Researcher: The target is a toprim domain-containing protein from Spiroplasma, possibly just one domain of it, and the binder is a nanobody.

Target: MFVCLFCHNDLRDQTKLCVVSNFFDIIKIEATKVFNGVYHVLNGEINVKNGITPDKLTFPALESRMNDKIIKEVIIAVGATFEGEVTAQYLKTFLQSFDIKISRLAQGIPIYWWFFRLLLMR

Starting nanobody: QVQLVESGGGLVQAGGSLRLSCAASGYTDSIVITGWFRQAPGKEREGVAAMVSIDGSTLYADSVKGRFTISRDKGKNTVYLQMDSLKPEDTATYYCAALVRRGPNRFTVQWGQGTQVTVSS

Where is the site?

Modeller: It spans a loop and neighbouring helices, roughly from the target's Ile46 to Gln96. Numbering is sequential along each chain, not by an antibody scheme. All structures and binding changes here are computed predictions, not measurements.

Researcher: The first mutant has leucine in place of both the binder's Ile54 in CDR2 and Thr108 in CDR3. They only graze the target's Thr93 and Thr53, respectively.

Modeller: Predicted affinity is essentially unchanged. Leu54 settles against Thr93, while Leu108 stays peripheral. Neither edit is kept.

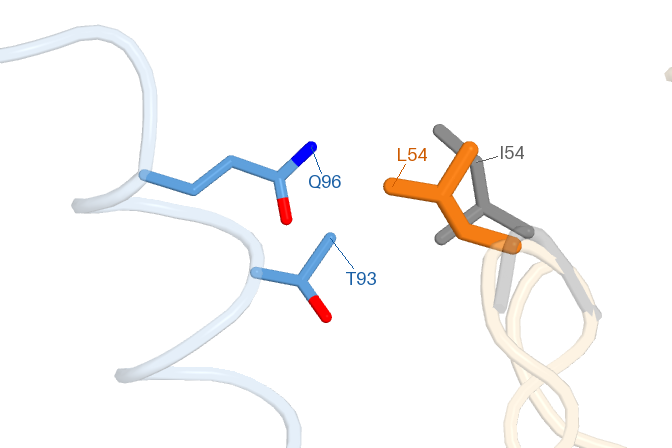
Leucine in place of Ile54, near the target's Thr93 and Gln96, with old side chains gray, new ones orange and target residues blue. Here and below, any dashes link polar atoms that lie close in one sampled model; the text counts only contacts that most of the models share.

Researcher: What about tyrosine in place of Phe107? This CDR3 residue lies against the target's Thr53, Pro54 and Asp55, with a backbone hydrogen bond to the last.

Modeller: The modelled interaction gets far weaker. No reliable pose emerges, so I can only suggest that the added hydroxyl is hard to accommodate.

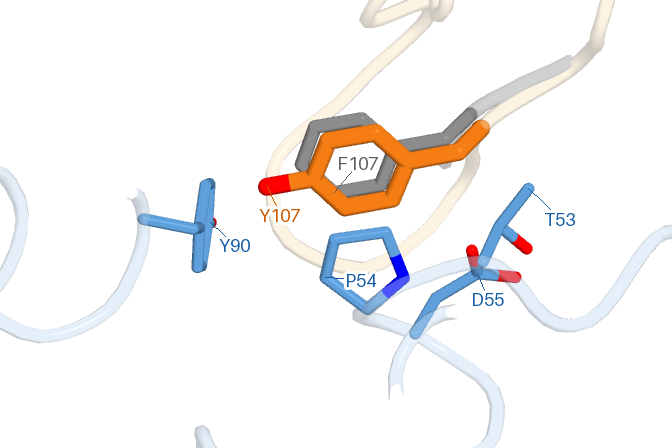
Tyrosine in place of Phe107, laid onto the earlier pose, with the target's Thr53, Pro54, Asp55 and Tyr90.

Researcher: And valine in place of Leu59, with threonine in place of Arg102? Leu59 in CDR2 contacts the target's Phe82, Glu85 and Val86; Arg102 in CDR3 has no consistent partner.

Modeller: The pair is expected to enhance affinity, and this mutant becomes the parent sequence. Val59 keeps the same partners, Thr102 has none, and the binder's Ser57 gains a hydrogen bond to the target's Gln89. Either edit could be responsible.

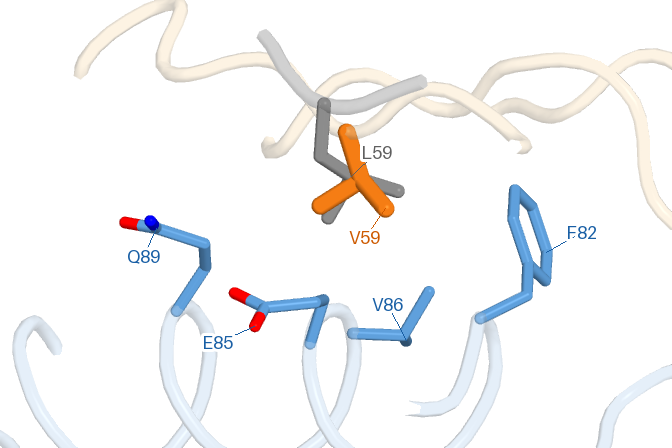
Valine in place of Leu59, with the target's Phe82, Glu85, Val86 and Gln89.

Researcher: Suppose leucine returns in place of Val59, on that same patch, while Thr102 stays?

Modeller: The modelled interaction gets weaker. Leucine touches the same residues, but the binder's Ser57 loses its hydrogen bond. So valine itself helps, perhaps because branching close to the backbone suits this part of CDR2.

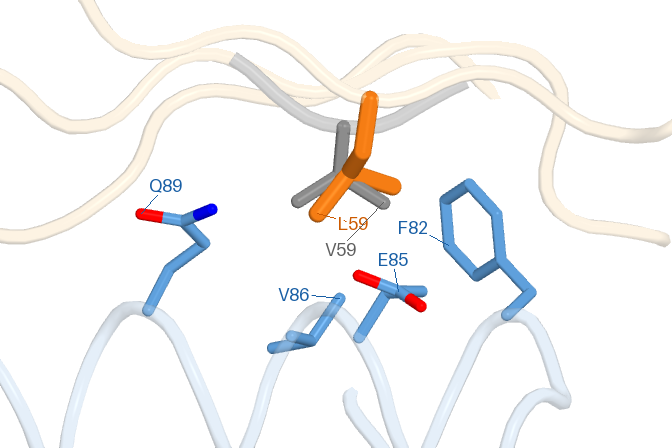
Leucine in place of Val59, with the target's Phe82, Glu85, Val86 and Gln89.

Researcher: How does phenylalanine fare in place of Val52, which rests on the target's Gln89 from CDR2?

Modeller: It strengthens the modelled interaction and joins the parent sequence. The ring reaches the target's Val86 and Tyr90 as well, and the binder's Ser57 now also presses against Gln89. The broad aromatic face probably covers more of the helix's nonpolar surface.

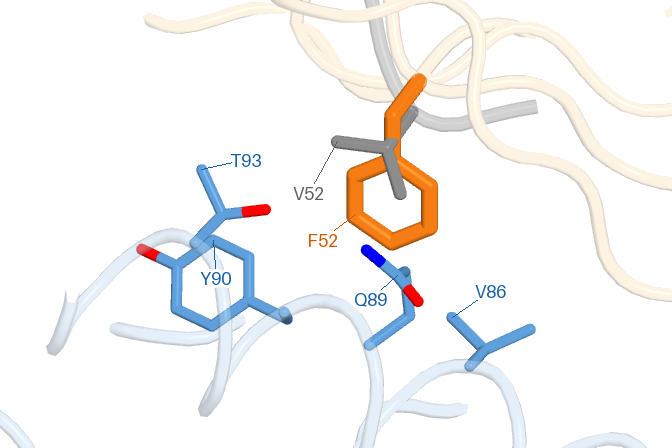
Phenylalanine in place of Val52, with the target's Val86, Gln89, Tyr90 and Thr93.

Researcher: Take glutamine in place of Arg106, a CDR3 residue that just brushes the target's Asp55.

Modeller: Predicted affinity holds steady, and arginine stays. Glutamine is equally marginal, suggesting that the positive charge contributes little.

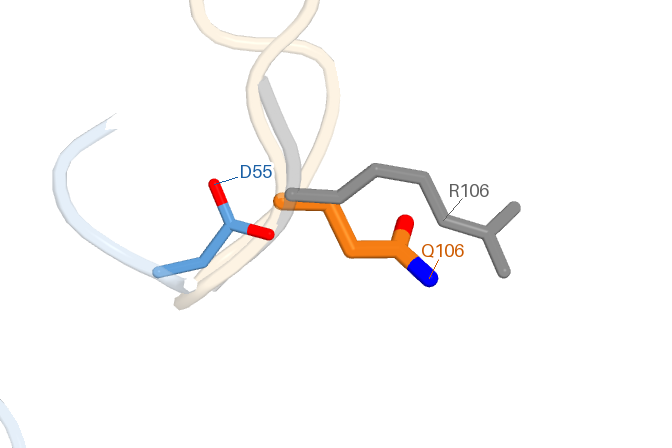
Glutamine in place of Arg106, near the target's Asp55.

Researcher: What of lysine in place of Phe107, which still covers the target's Thr53, Pro54 and Asp55?

Modeller: That is expected to reduce affinity. Lysine touches the target's Pro54, forms backbone hydrogen bonds with Thr53 and Asp55, and hydrogen-bonds to Tyr90, while the binder's Asn105 loses its packing on Asp55. Polar bonds apparently cannot replace a nonpolar ring lying against proline.

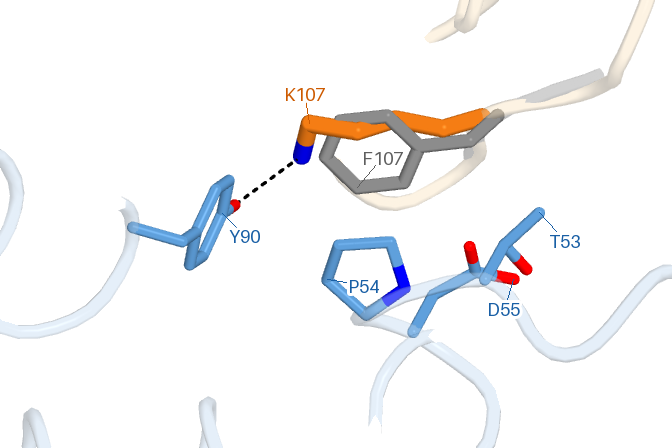
Lysine in place of Phe107, with the target's Thr53, Pro54, Asp55 and Tyr90.

Researcher: Consider isoleucine in place of Val59, plus phenylalanine in place of Val109. Val59 meets the target's Phe82, Glu85 and Val86; Val109 in CDR3 meets its Val48.

Modeller: Together they weaken the modelled interaction. Ile59 keeps its partners, and Phe109 spreads over the target's Asn47, Val48, Gly51, Ile52 and Thr53. However, the binder's framework residues Phe37, Arg45 and Trp111 lose contacts with the target's Lys49, including Arg45's backbone hydrogen bond. The ring may displace that loop, though this mutant cannot separate the edits.

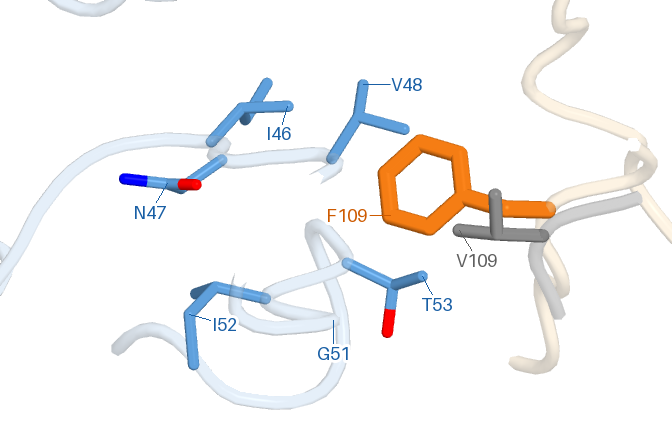
Phenylalanine in place of Val109, with the target's Ile46, Asn47, Val48, Gly51, Ile52 and Thr53.

Researcher: And isoleucine in place of Leu99, where CDR3 touches the target's Thr53 and Pro54?

Modeller: There is no appreciable change in predicted affinity, so leucine remains. Isoleucine adds the target's Val48, while the binder's Phe37 loses touch with Lys49. Either aliphatic shape seems to fit.

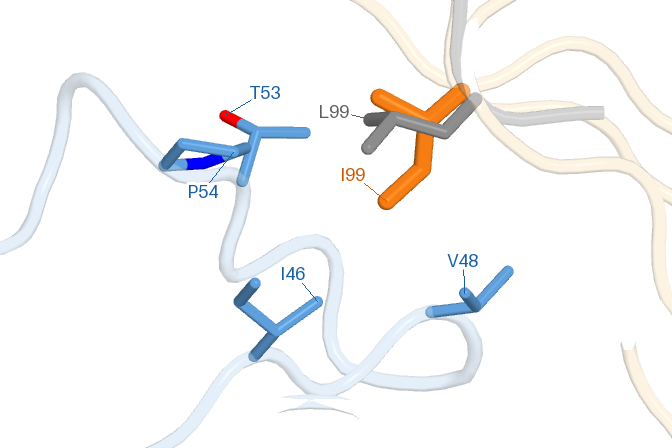
Isoleucine in place of Leu99, with the target's Ile46, Val48, Thr53 and Pro54.

Researcher: In CDR1, Ile33 hardly reaches the target's Val86. What does phenylalanine in its place do?

Modeller: The modelled interaction gets stronger, and the parent sequence takes this edit. Phe33 contacts the target's Ile46, Val48 and Val86, probably filling a hydrophobic gap between loop and helix. That seems to outweigh the binder's Phe37 slipping off the target's Lys49.

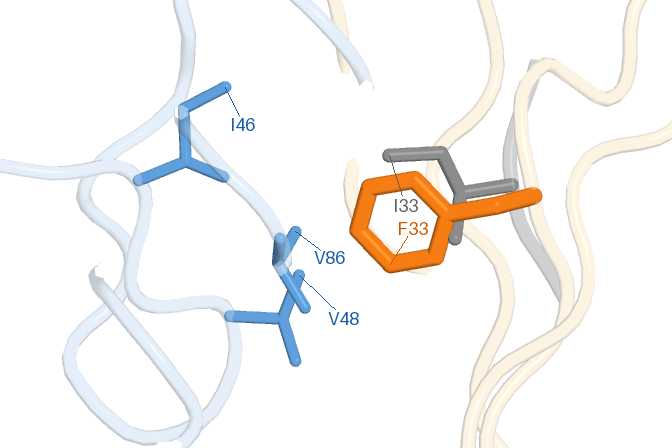
Phenylalanine in place of Ile33, with the target's Ile46, Val48 and Val86.

Researcher: What about histidine in place of Ala50 and arginine in place of Ser57, both in CDR2? Ala50 skims the target's Phe82 and Val86; Ser57 touches and hydrogen-bonds to its Gln89.

Modeller: A reduction in affinity is expected. His50 presses on Phe82 and Val86, and the binder's Phe37 loses Phe82. Arg57 lies against the target's Gln89 and Lys92 without the hydrogen bond. Crowding, the missing bond or neighbouring positive charges could each contribute.

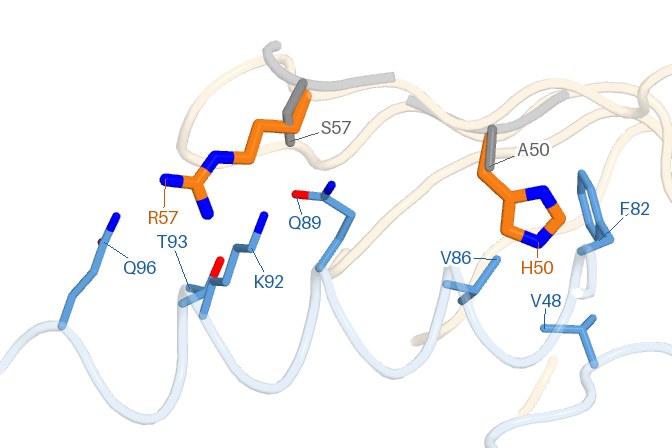
Arginine in place of Ser57 and histidine in place of Ala50, with target residues including Phe82, Val86, Gln89 and Lys92.

Researcher: How about isoleucine in place of Phe52, which spans the target's Val86, Gln89 and Tyr90?

Modeller: The modelled interaction weakens. Like the original valine, isoleucine reaches only Gln89, and the binder's Ser57 stops packing there. Hydrophobicity seems insufficient without the ring's reach.

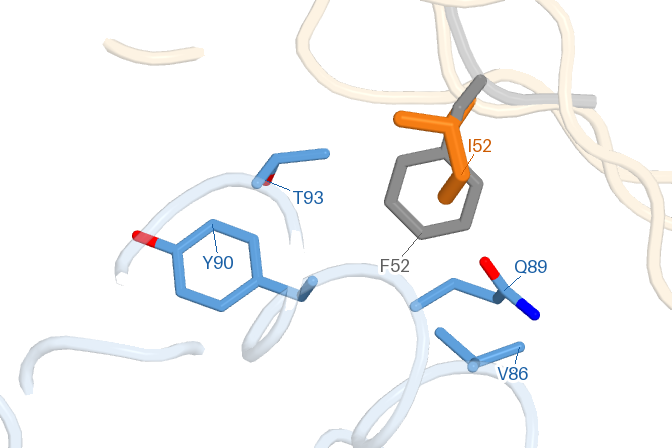
Isoleucine in place of Phe52, with the target's Val86, Gln89, Tyr90 and Thr93.

Researcher: And isoleucine alone in place of Val59, against the target's Phe82, Glu85 and Val86?

Modeller: Predicted affinity stays level, and valine is retained. The partners are the same, and isoleucine shares valine's beta branch, which leucine lacks. This points to Phe109 for the earlier double mutant's loss, although the parent sequence has since changed.

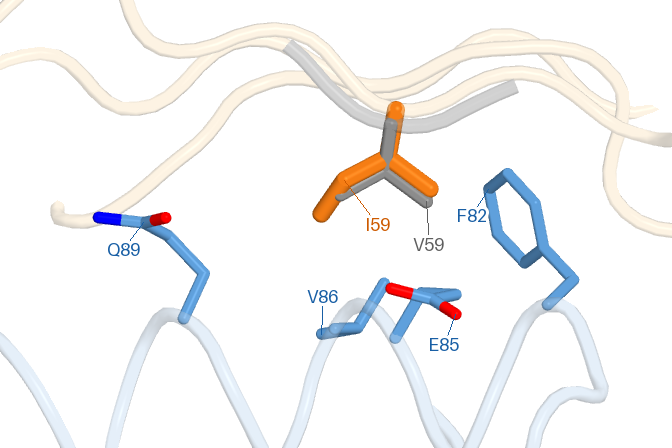
Isoleucine in place of Val59, with the target's Phe82, Glu85, Val86 and Gln89.

Researcher: Take threonine in place of Ala50, with glutamate in place of the binder's Asp55 in CDR2. Ala50 grazes the target's Phe82 and Val86, and Asp55 its Gln89.

Modeller: The modelled interaction is about as strong as before, so neither is adopted. Thr50 meets Phe82, and Glu55 hydrogen-bonds to the target's Gln89 and Thr93. These added contacts don't explain the lack of gain.

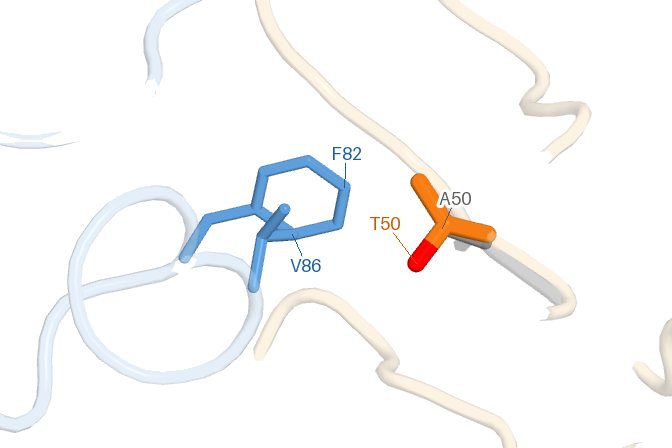
Threonine in place of Ala50, with the target's Phe82 and Val86.

Researcher: What about asparagine in place of the binder's Asp55, at the fringe of the target's Gln89?

Modeller: Expected affinity is much the same, and aspartate stays. Asparagine brushes the target's Thr93, and the binder's Ser57 loses its packing on Gln89. Charge seems unimportant here.

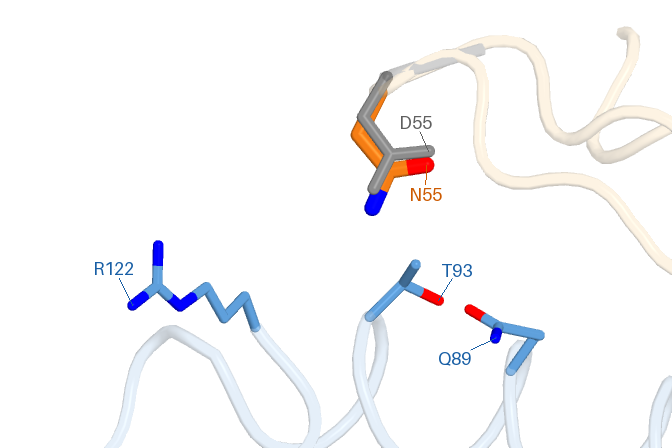
Asparagine in place of the binder's Asp55, with the target's Gln89, Thr93 and Arg122.

Researcher: And aspartate in place of Asn105, which leans on the target's Asp55 from CDR3?

Modeller: This too leaves predicted affinity about unchanged and is not kept. Aspartate only skims the target's Asp55 and Pro60, so the original contact appears dispensable.

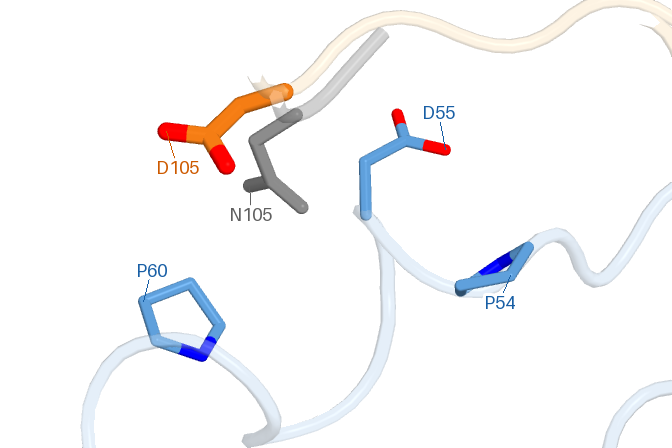
Aspartate in place of Asn105, with the target's Pro54, Asp55 and Pro60.

Researcher: Which design is best overall?

Modeller: The one with Phe33, Phe52, Val59 and Thr102. Its modelled interaction is far stronger than the starting nanobody's, and the interface is confidently predicted.

Final nanobody: QVQLVESGGGLVQAGGSLRLSCAASGYTDSIVFTGWFRQAPGKEREGVAAMFSIDGSTVYADSVKGRFTISRDKGKNTVYLQMDSLKPEDTATYYCAALVRTGPNRFTVQWGQGTQVTVSS

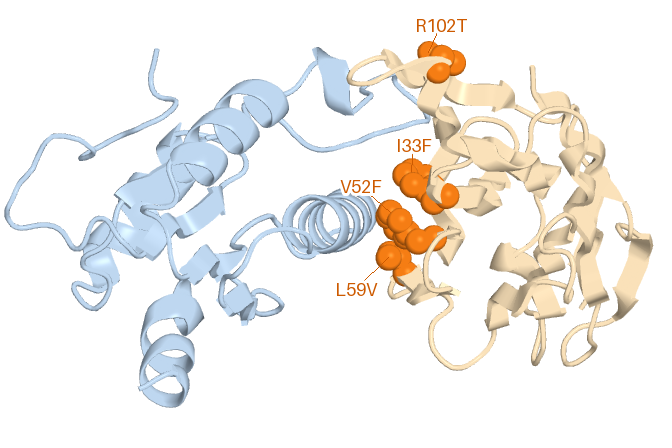
The whole final complex, target pale blue and binder pale orange, with side chains that differ from the start as orange spheres.

Researcher: What does this target want from a binder?

Modeller: The predictions favor phenylalanine at three binder positions: 33, bridging the target's Ile46, Val48 and Val86; 52, across Val86, Gln89 and Tyr90; and 107, over Thr53, Pro54 and Asp55. They favor a beta-branched residue at 59, against the target's Phe82, Glu85 and Val86, and accept leucine or isoleucine at 99. Ser57's hydrogen bond to the target's Gln89 and the framework's hold on its Val48 and Lys49 look worth preserving.

They disfavor tyrosine or lysine at 107, valine or isoleucine at 52, leucine at 59, histidine at 50 paired with arginine at 57, and probably a bulky ring at 109. Extra contacts alone do not ensure a predicted gain, especially when existing ones are lost.